# Exploring a minibinder interface, substitution by substitution

The target is a DUF3408 domain-containing protein from Bacteroidales, possibly just one domain of it.

Target sequence: MSANVCREYPTPKRISAKIRRGTLEAYKQAFLVPAKLTDRRAVYLSRETQERADFVVRRLGDRDANLSSFVEHIVRAHLEDYAEEIEEWRNL

Starting binder sequence: SEEEKEELIRKLLRLLRRYGGSQYRVFKAAKESGALESIEDVIQAAALALSRAARRLNREEIEEILEELNEFPPEVKEYLEEFIRRNQ

Predicted complex (target, then binder):
Amino acid sequence: MSANVCREYPTPKRISAKIRRGTLEAYKQAFLVPAKLTDRRAVYLSRETQERADFVVRRLGDRDANLSSFVEHIVRAHLEDYAEEIEEWRNL
Amino acid sequence: SEEEKEELIRKLLRLLRRYGGSQYRVFKAAKESGALESIEDVIQAAALALSRAARRLNREEIEEILEELNEFPPEVKEYLEEFIRRNQ
């Protein structure tokens, strides 16, 4: 501890492996689980975006997750996160 | 204490909702999954979320976050500022 003159000069904080893994699992549960989609309509992504999204799904996704469920979760989350602002903006 | 932890989570959820983009959802999911057992867990998860969100924020938004951090305990503020500044 002598190198830690440092009680008065905090060393840079670090993020534990527990938290890195926990937030990864939270991300997977939020975006990379299967979703049942009814009354589906096609939506098109640019090729580059689709390829990048497919890579994420293949590397991190639950076995039954796919591009469609990934996109559904992202858009649904965005709409939930901005629901109040969108309502306010609609009434401007 | 547990009350202190929950109050801190509420403040961080509010901050991340406003500035965090997708990181708000990730932090919220981590809380709901039980990953945030201690105050230290909360602070580390928030630091990670804010550092990632900060990469997409402009200077004015970063300054607003730093100002709002004044409402947190000083040791929490110092910790979070460290990670936000790393990603400037």

All structures and outcomes here are computed predictions rather than measurements, and real binding may differ.

## Design 1: p.Glu78Asn

Binder Glu78, in helix 5, only grazes target Pro10. What does a shorter, uncharged asparagine do here?

Result: The design ranks about level with the starting binder, which remains the current lead. Asn78 makes no lasting target contact, suggesting that this position contributes little.

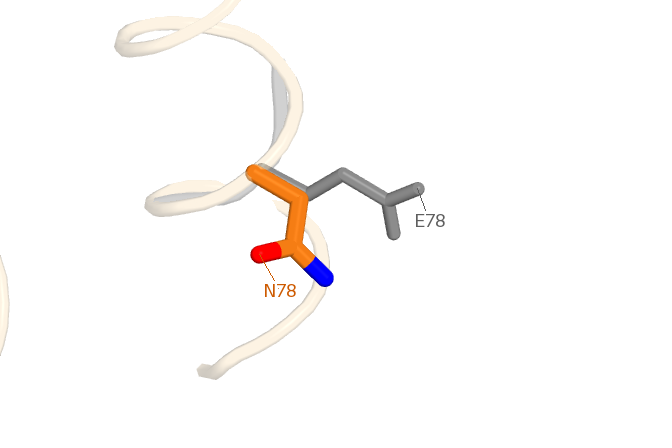
Close-up of p.Glu78Asn with the old binder laid onto the new pose, the old side chain gray and the new one orange; target residues, blue elsewhere, are too distant to draw. The close-ups each come from a single predicted structure, whose polar contacts are dashed; the text goes by what most predictions agree on, which may be fewer bonds.

## Design 2: p.Ala29Lys

In binder helix 2, Ala29 rests against target Ala26. How does a long, positively charged lysine compare?

Result: It comes out ahead in the prediction and joins the current lead. Lys29 keeps the contact with target Ala26 and reaches Gln29 too. Binder Arg25 and Ile43 also gain packing against target Ala77 and Tyr9, respectively. Lysine forms no salt bridge, so its reach probably matters more than its charge.

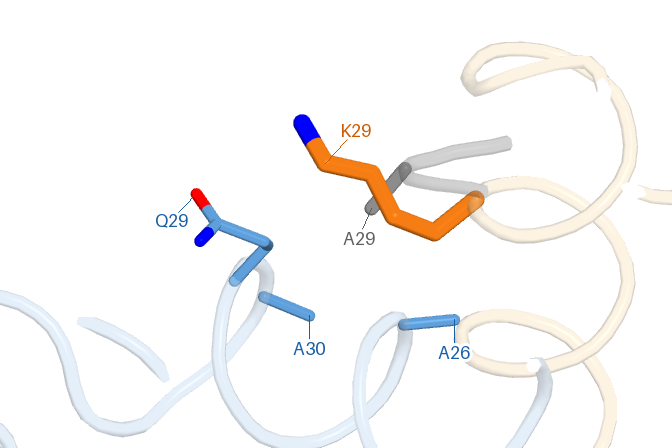
The p.Ala29Lys substitution beside target Ala26, Gln29 and Ala30.

## Design 3: p.Ala30Met

Next along helix 2, binder Ala30 just brushes target Ala26. What happens with a flexible, hydrophobic methionine?

Result: The substitution is expected to help and is carried forward. Met30 lies against target Gly22 and Thr23, and binder Arg52 gains a hydrogen bond to that threonine. Glycine has no side chain, so methionine plausibly fills the space it leaves on the target helix.

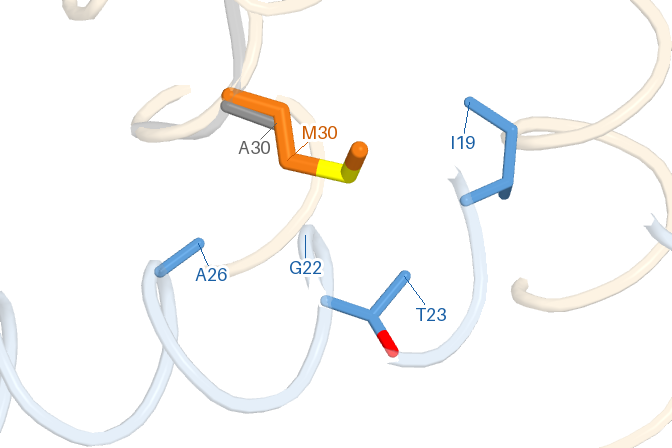
The p.Ala30Met substitution with target Ile19, Gly22, Thr23 and Ala26.

## Design 4: p.Asp41Glu

Asp41, in binder helix 3, forms a salt bridge with target Lys18 and leans on Ile19. Does lengthening the acid by one carbon matter?

Result: The change is predicted to be harmless, and the current lead keeps Asp41. Glu41 preserves both interactions and adds packing against Lys18, while binder Met30 reaches target Ile19. Either acid seems able to supply the charge pairing.

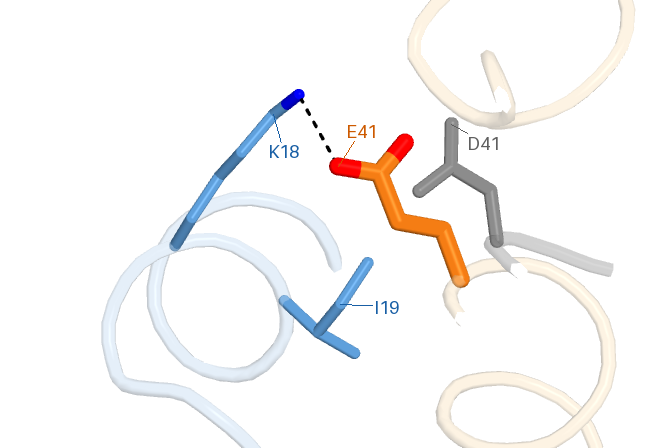
Target Lys18 and Ile19 alongside p.Asp41Glu.

## Design 5: p.Met30Gln

Binder Met30 covers target Gly22 and Thr23. What if it becomes glutamine, similar in length but polar?

Result: This design ranks worse, so Met30 stays. Gln30 touches target Gly22 and Ala26 and hydrogen-bonds to Thr23, while binder Arg52 loses its own bond to Thr23. Taken with the alanine comparison, this suggests that the patch prefers a side chain that is both long and nonpolar.

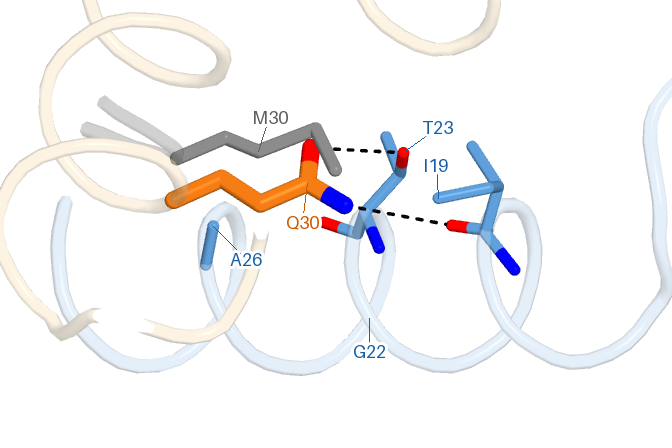
The p.Met30Gln substitution facing target Ile19, Gly22, Thr23 and Ala26.

## Design 6: p.Gln44Phe

From binder helix 3, Gln44 packs against target Ile15 and Ile19 and hydrogen-bonds to the backbone and side chain of Ser16. How does an aromatic ring fare here?

Result: It comes out behind in the prediction and is dropped. Phe44 touches target Thr11, Ile15, Ser16 and Ile19, but the hydrogen bonds vanish. The pose shifts, trading contacts with target Tyr9 and Pro10 for others, including Val5 and Cys6. The glutamine's directional bonds probably help hold the binder in register.

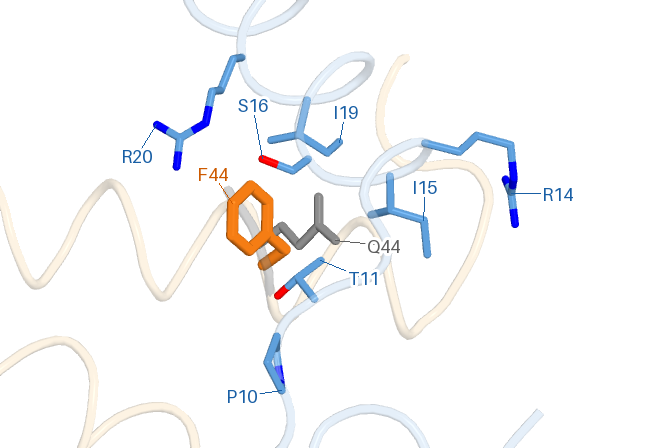
The p.Gln44Phe substitution among target residues including Thr11, Ile15, Ser16 and Ile19.

## Design 7: p.Arg17Met/p.Glu75Gln

Arg17, in binder helix 1, makes a salt bridge with target Glu85 and a hydrogen bond to the Asp81 backbone. Binder Glu75, in helix 5, rests on target Tyr9. What follows from neutralizing both?

Result: The pair is expected to hurt, and neither is kept. Met17 has no persistent target contact, whereas Gln75 still meets Tyr9. Losing the arginine's polar interactions is the likelier cause, though the design does not separate the substitutions.

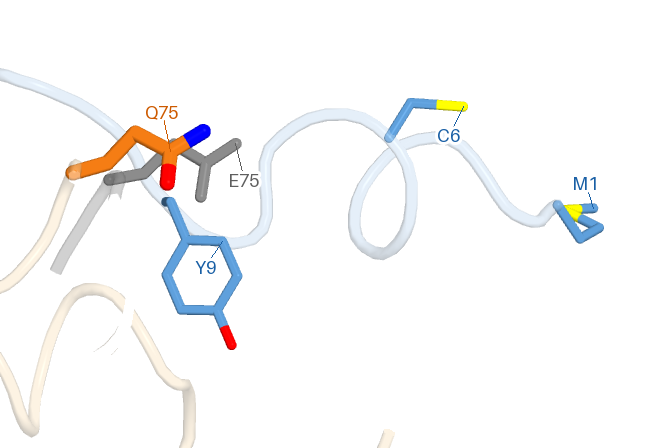
The p.Glu75Gln substitution near target Met1, Cys6 and Tyr9.

## Design 8: p.Glu40Lys/p.Leu48Gln

In binder helix 3, Glu40 contacts target Pro10, and Leu48 lies against target Arg20 and Thr23. What comes of reversing the first residue's charge and making the second polar?

Result: The design ranks far worse and is set aside. No reliable binding arrangement emerges, so new contacts cannot be read. Glutamine may spoil the leucine's nonpolar packing, lysine may be repelled by this basic stretch of the target, or both.

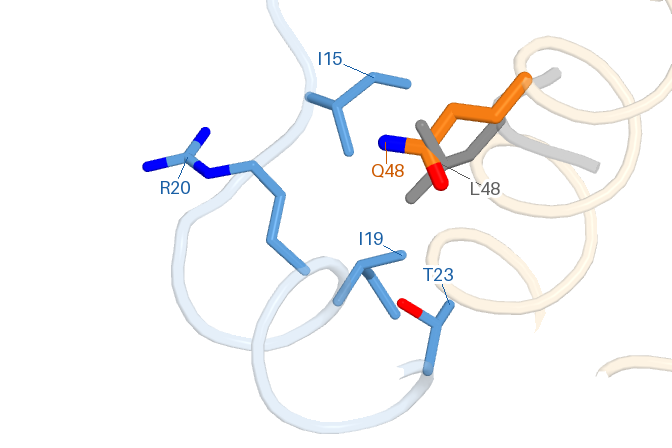
The p.Leu48Gln substitution, laid onto the earlier design's pose, with target Ile15, Ile19, Arg20 and Thr23.

## Design 9: p.Pro73Asp

Pro73 sits in a binder loop, in glancing contact with target Tyr9. What does exchanging its rigid ring for an acid do?

Result: The ranking hardly moves, and Pro73 stays. Asp73 has no stable target partner, binder Ile39 loses contact with Tyr9, and binder Tyr79 moves its packing from target Pro12 to Lys13. This loop position appears peripheral.

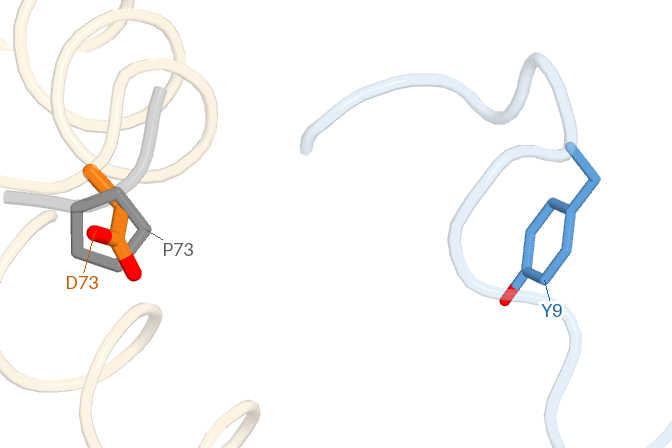
Target Tyr9 and the p.Pro73Asp substitution.

## Design 10: p.Ala35Gln/p.Glu40Met

Binder Ala35, in a loop, scarcely reaches target Lys18, while binder Glu40 rests on target Pro10. How do a longer polar residue and a hydrophobic one compare, respectively?

Result: Together they are predicted to be harmless, leaving the current lead unchanged. Gln35 gains packing against target Gly22, while Met40 makes no consistent contact. The effects may be small or may cancel.

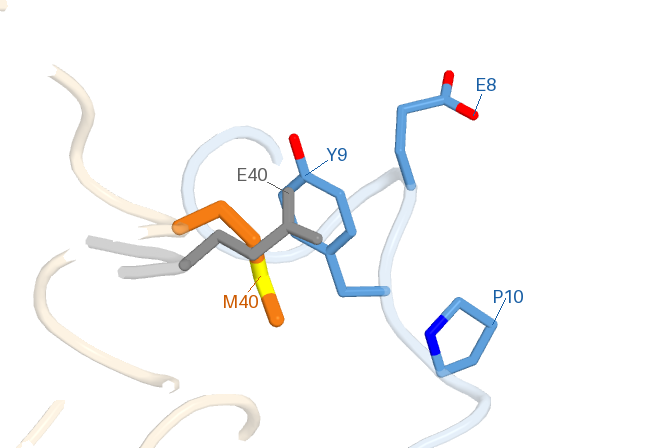
The p.Glu40Met substitution near target Glu8, Tyr9 and Pro10.

## Design 11: p.Arg86Gln

Arg86, in binder helix 5, donates a hydrogen bond to the backbone of target Lys13. What happens with a shorter, neutral glutamine?

Result: The prediction is about even, and Arg86 is retained. Gln86 has no regular contact with the target, so that hydrogen bond appears dispensable.

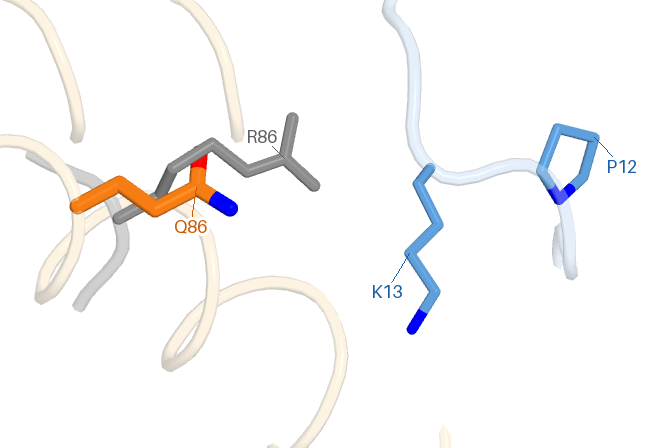
The p.Arg86Gln substitution beside target Pro12 and Lys13.

## Design 12: p.Arg86Glu

What if binder Arg86, bonded to the target Lys13 backbone, takes the opposite charge instead?

Result: This too ranks about the same and is not adopted. Glu86 finds no steady partner despite the basic target residues nearby; elsewhere, binder Met30 gains contact with target Ile19. Charge at position 86 seems to matter little.

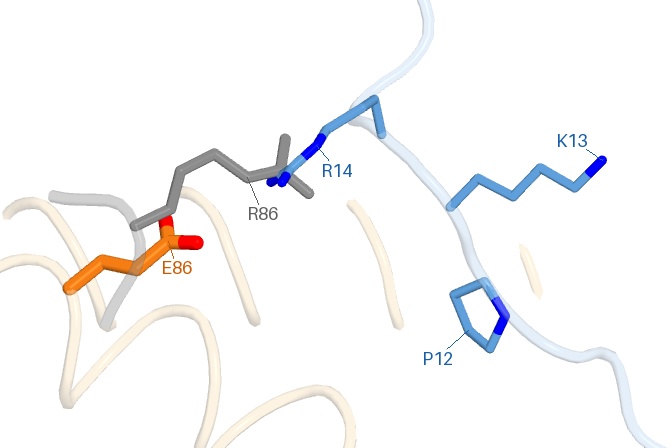
The p.Arg86Glu substitution with target Pro12, Lys13 and Arg14.

## Design 13: p.Asp41Tyr

Binder Asp41 pairs with target Lys18 and touches Ile19. How does a large, uncharged tyrosine do in its place?

Result: It is predicted to be very harmful, so Asp41 stays. The modelled complex is too uncertain to assign contacts. Since glutamate is tolerated, the likely cause is the missing negative charge, the ring's bulk, or both.

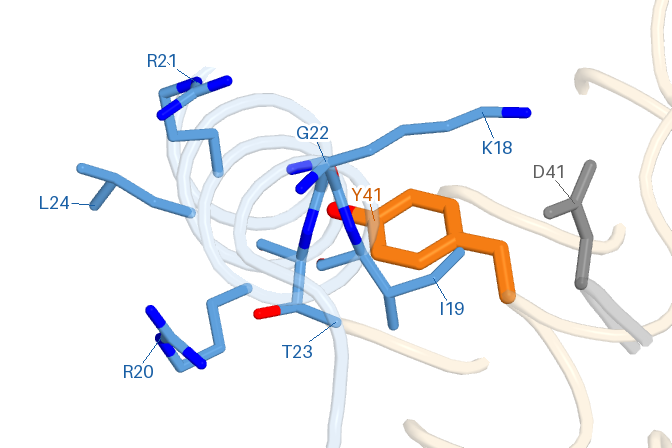
The p.Asp41Tyr substitution, laid onto the earlier design's pose, against target Lys18 through Leu24.

## Design 14: p.Arg86Lys

Lysine keeps the charge of binder Arg86 but lacks the guanidinium group, a versatile donor for bonds like the one to the target Lys13 backbone. Does that matter?

Result: The design comes out level, and the current lead stands. Lys86 only skims Lys13. Positive, neutral and negative residues all rank alike here, pointing to a minor role.

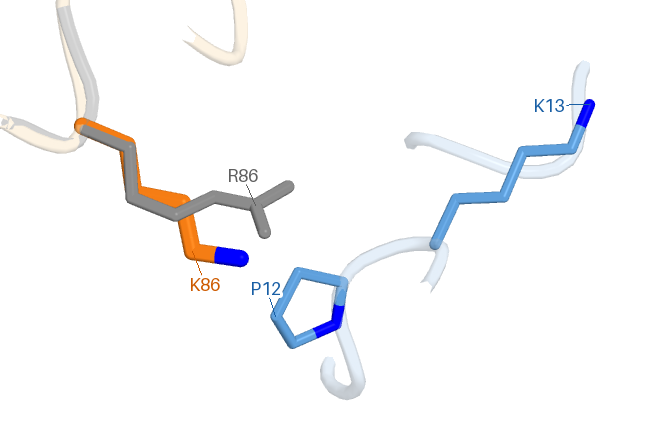
The p.Arg86Lys substitution near target Pro12 and Lys13, with the old binder laid onto the new pose.

## Design 15: p.Glu75Ala

Binder Glu75 lies against target Tyr9. What does trimming it to a methyl group do?

Result: It is expected neither to help nor to hurt, and Glu75 remains. Ala75 hardly reaches Tyr9, so this packing seems optional. That strengthens, without proving, the suspicion that losing Arg17 sets Design 7 back.

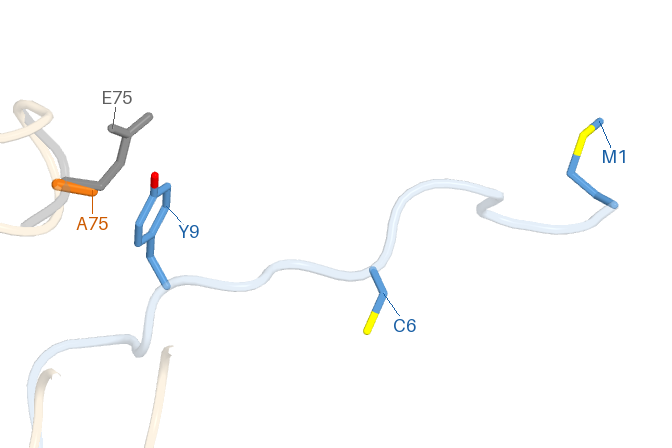
The p.Glu75Ala substitution with target Met1, Cys6 and Tyr9.

## Design 16: p.Arg25His

Arg25, in binder helix 2, packs against target Phe31 and Ala77, hydrogen-bonds to the Ala77 backbone, and forms salt bridges with Glu80 and Asp81. How does a compact, mostly neutral histidine compare?

Result: The design ranks better and becomes the current lead. His25 contacts target Phe31, Ala77 and Asp81 and hydrogen-bonds to Asp81. The salt bridges disappear, as does binder Tyr24's packing against Asp81. The contacts do not readily explain the gain; perhaps the ring fits more easily.

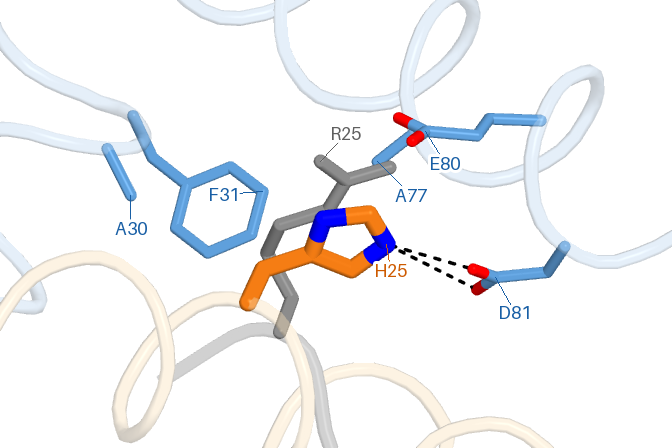
The p.Arg25His substitution among target Ala30, Phe31, Ala77, Glu80 and Asp81.

## Design 17: p.Phe83Trp

Phe83, in binder helix 5, lies along target Lys13, Arg14 and Ile15. What does a larger ring system do against this loop?

Result: The ranking is essentially unchanged, and the substitution is not kept. Trp83 retains packing only with Ile15, which may be the contact that matters most for these rings.

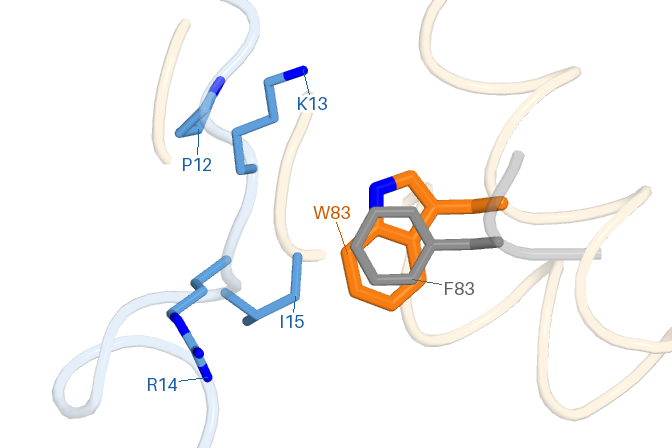
The p.Phe83Trp substitution along target Pro12 through Ile15.

## Design 18: p.Ser22Leu/p.Phe83Tyr

Binder Ser22, in helix 2, touches target Phe31, and binder Phe83 covers target Lys13 through Ile15. What if the first becomes hydrophobic and the second gains a hydroxyl?

Result: The pair is predicted to be helpful, and both enter the current lead. Leu22 still meets Phe31, probably with more nonpolar surface. Tyr83 rests on target Pro12 and Ile15 and hydrogen-bonds to the Lys13 backbone, while binder Leu48 gains contact with Ile15. Either substitution, or both, could account for the improvement.

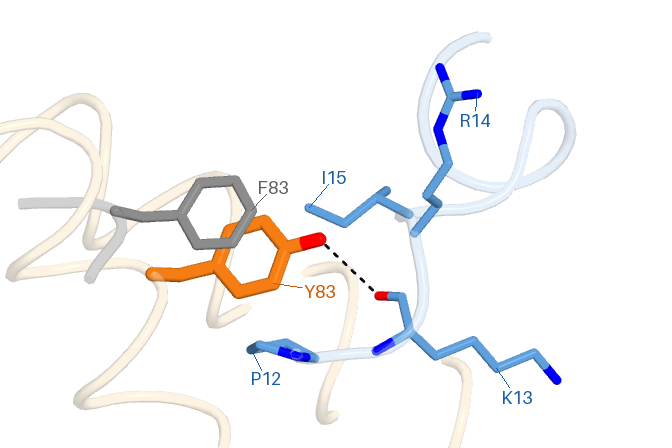
The p.Phe83Tyr substitution beside target Pro12, Lys13, Arg14 and Ile15.

## What the predictions favor

The best design carries p.Ser22Leu/p.Arg25His/p.Ala29Lys/p.Ala30Met/p.Phe83Tyr. It ranks far better than the start, and its interface is predicted with confidence.

Final binder sequence: SEEEKEELIRKLLRLLRRYGGLQYHVFKKMKESGALESIEDVIQAAALALSRAARRLNREEIEEILEELNEFPPEVKEYLEEYIRRNQ

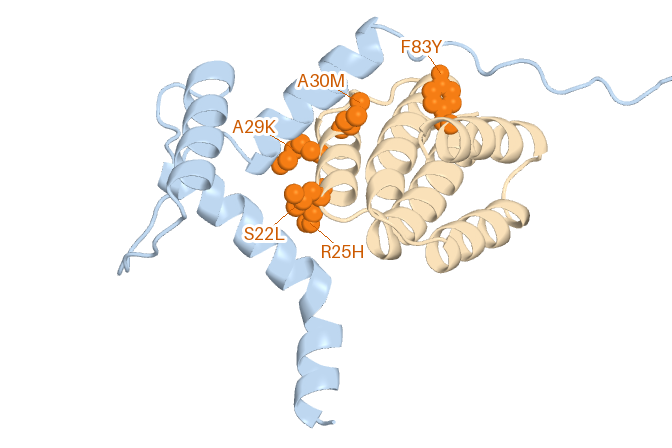
The whole final complex, with the target pale blue, the binder pale orange and side chains that differ from the start as orange spheres.

On binder helix 2, the predictions favor long side chains at positions 29 and 30: lysine over target Ala26, Gln29 and Ala30, and nonpolar methionine over Gly22, Thr23 and Ala26. At binder position 25, histidine bonded to target Asp81 is preferred to arginine.

On binder helix 3, they favor an acid at 41 for target Lys18 and a hydrogen-bonding glutamine at 44 for target Ser16. Evidence from paired substitutions supports keeping binder Arg17 and Leu48, and combining Leu22, against target Phe31, with Tyr83, against the target's Pro12 to Ile15 loop.

Binder positions 73, 75, 78 and 86 appear tolerant but offer no predicted gain. The choices to avoid are tyrosine at 41, phenylalanine at 44, glutamine at 30, and the combinations p.Arg17Met/p.Glu75Gln and p.Glu40Lys/p.Leu48Gln.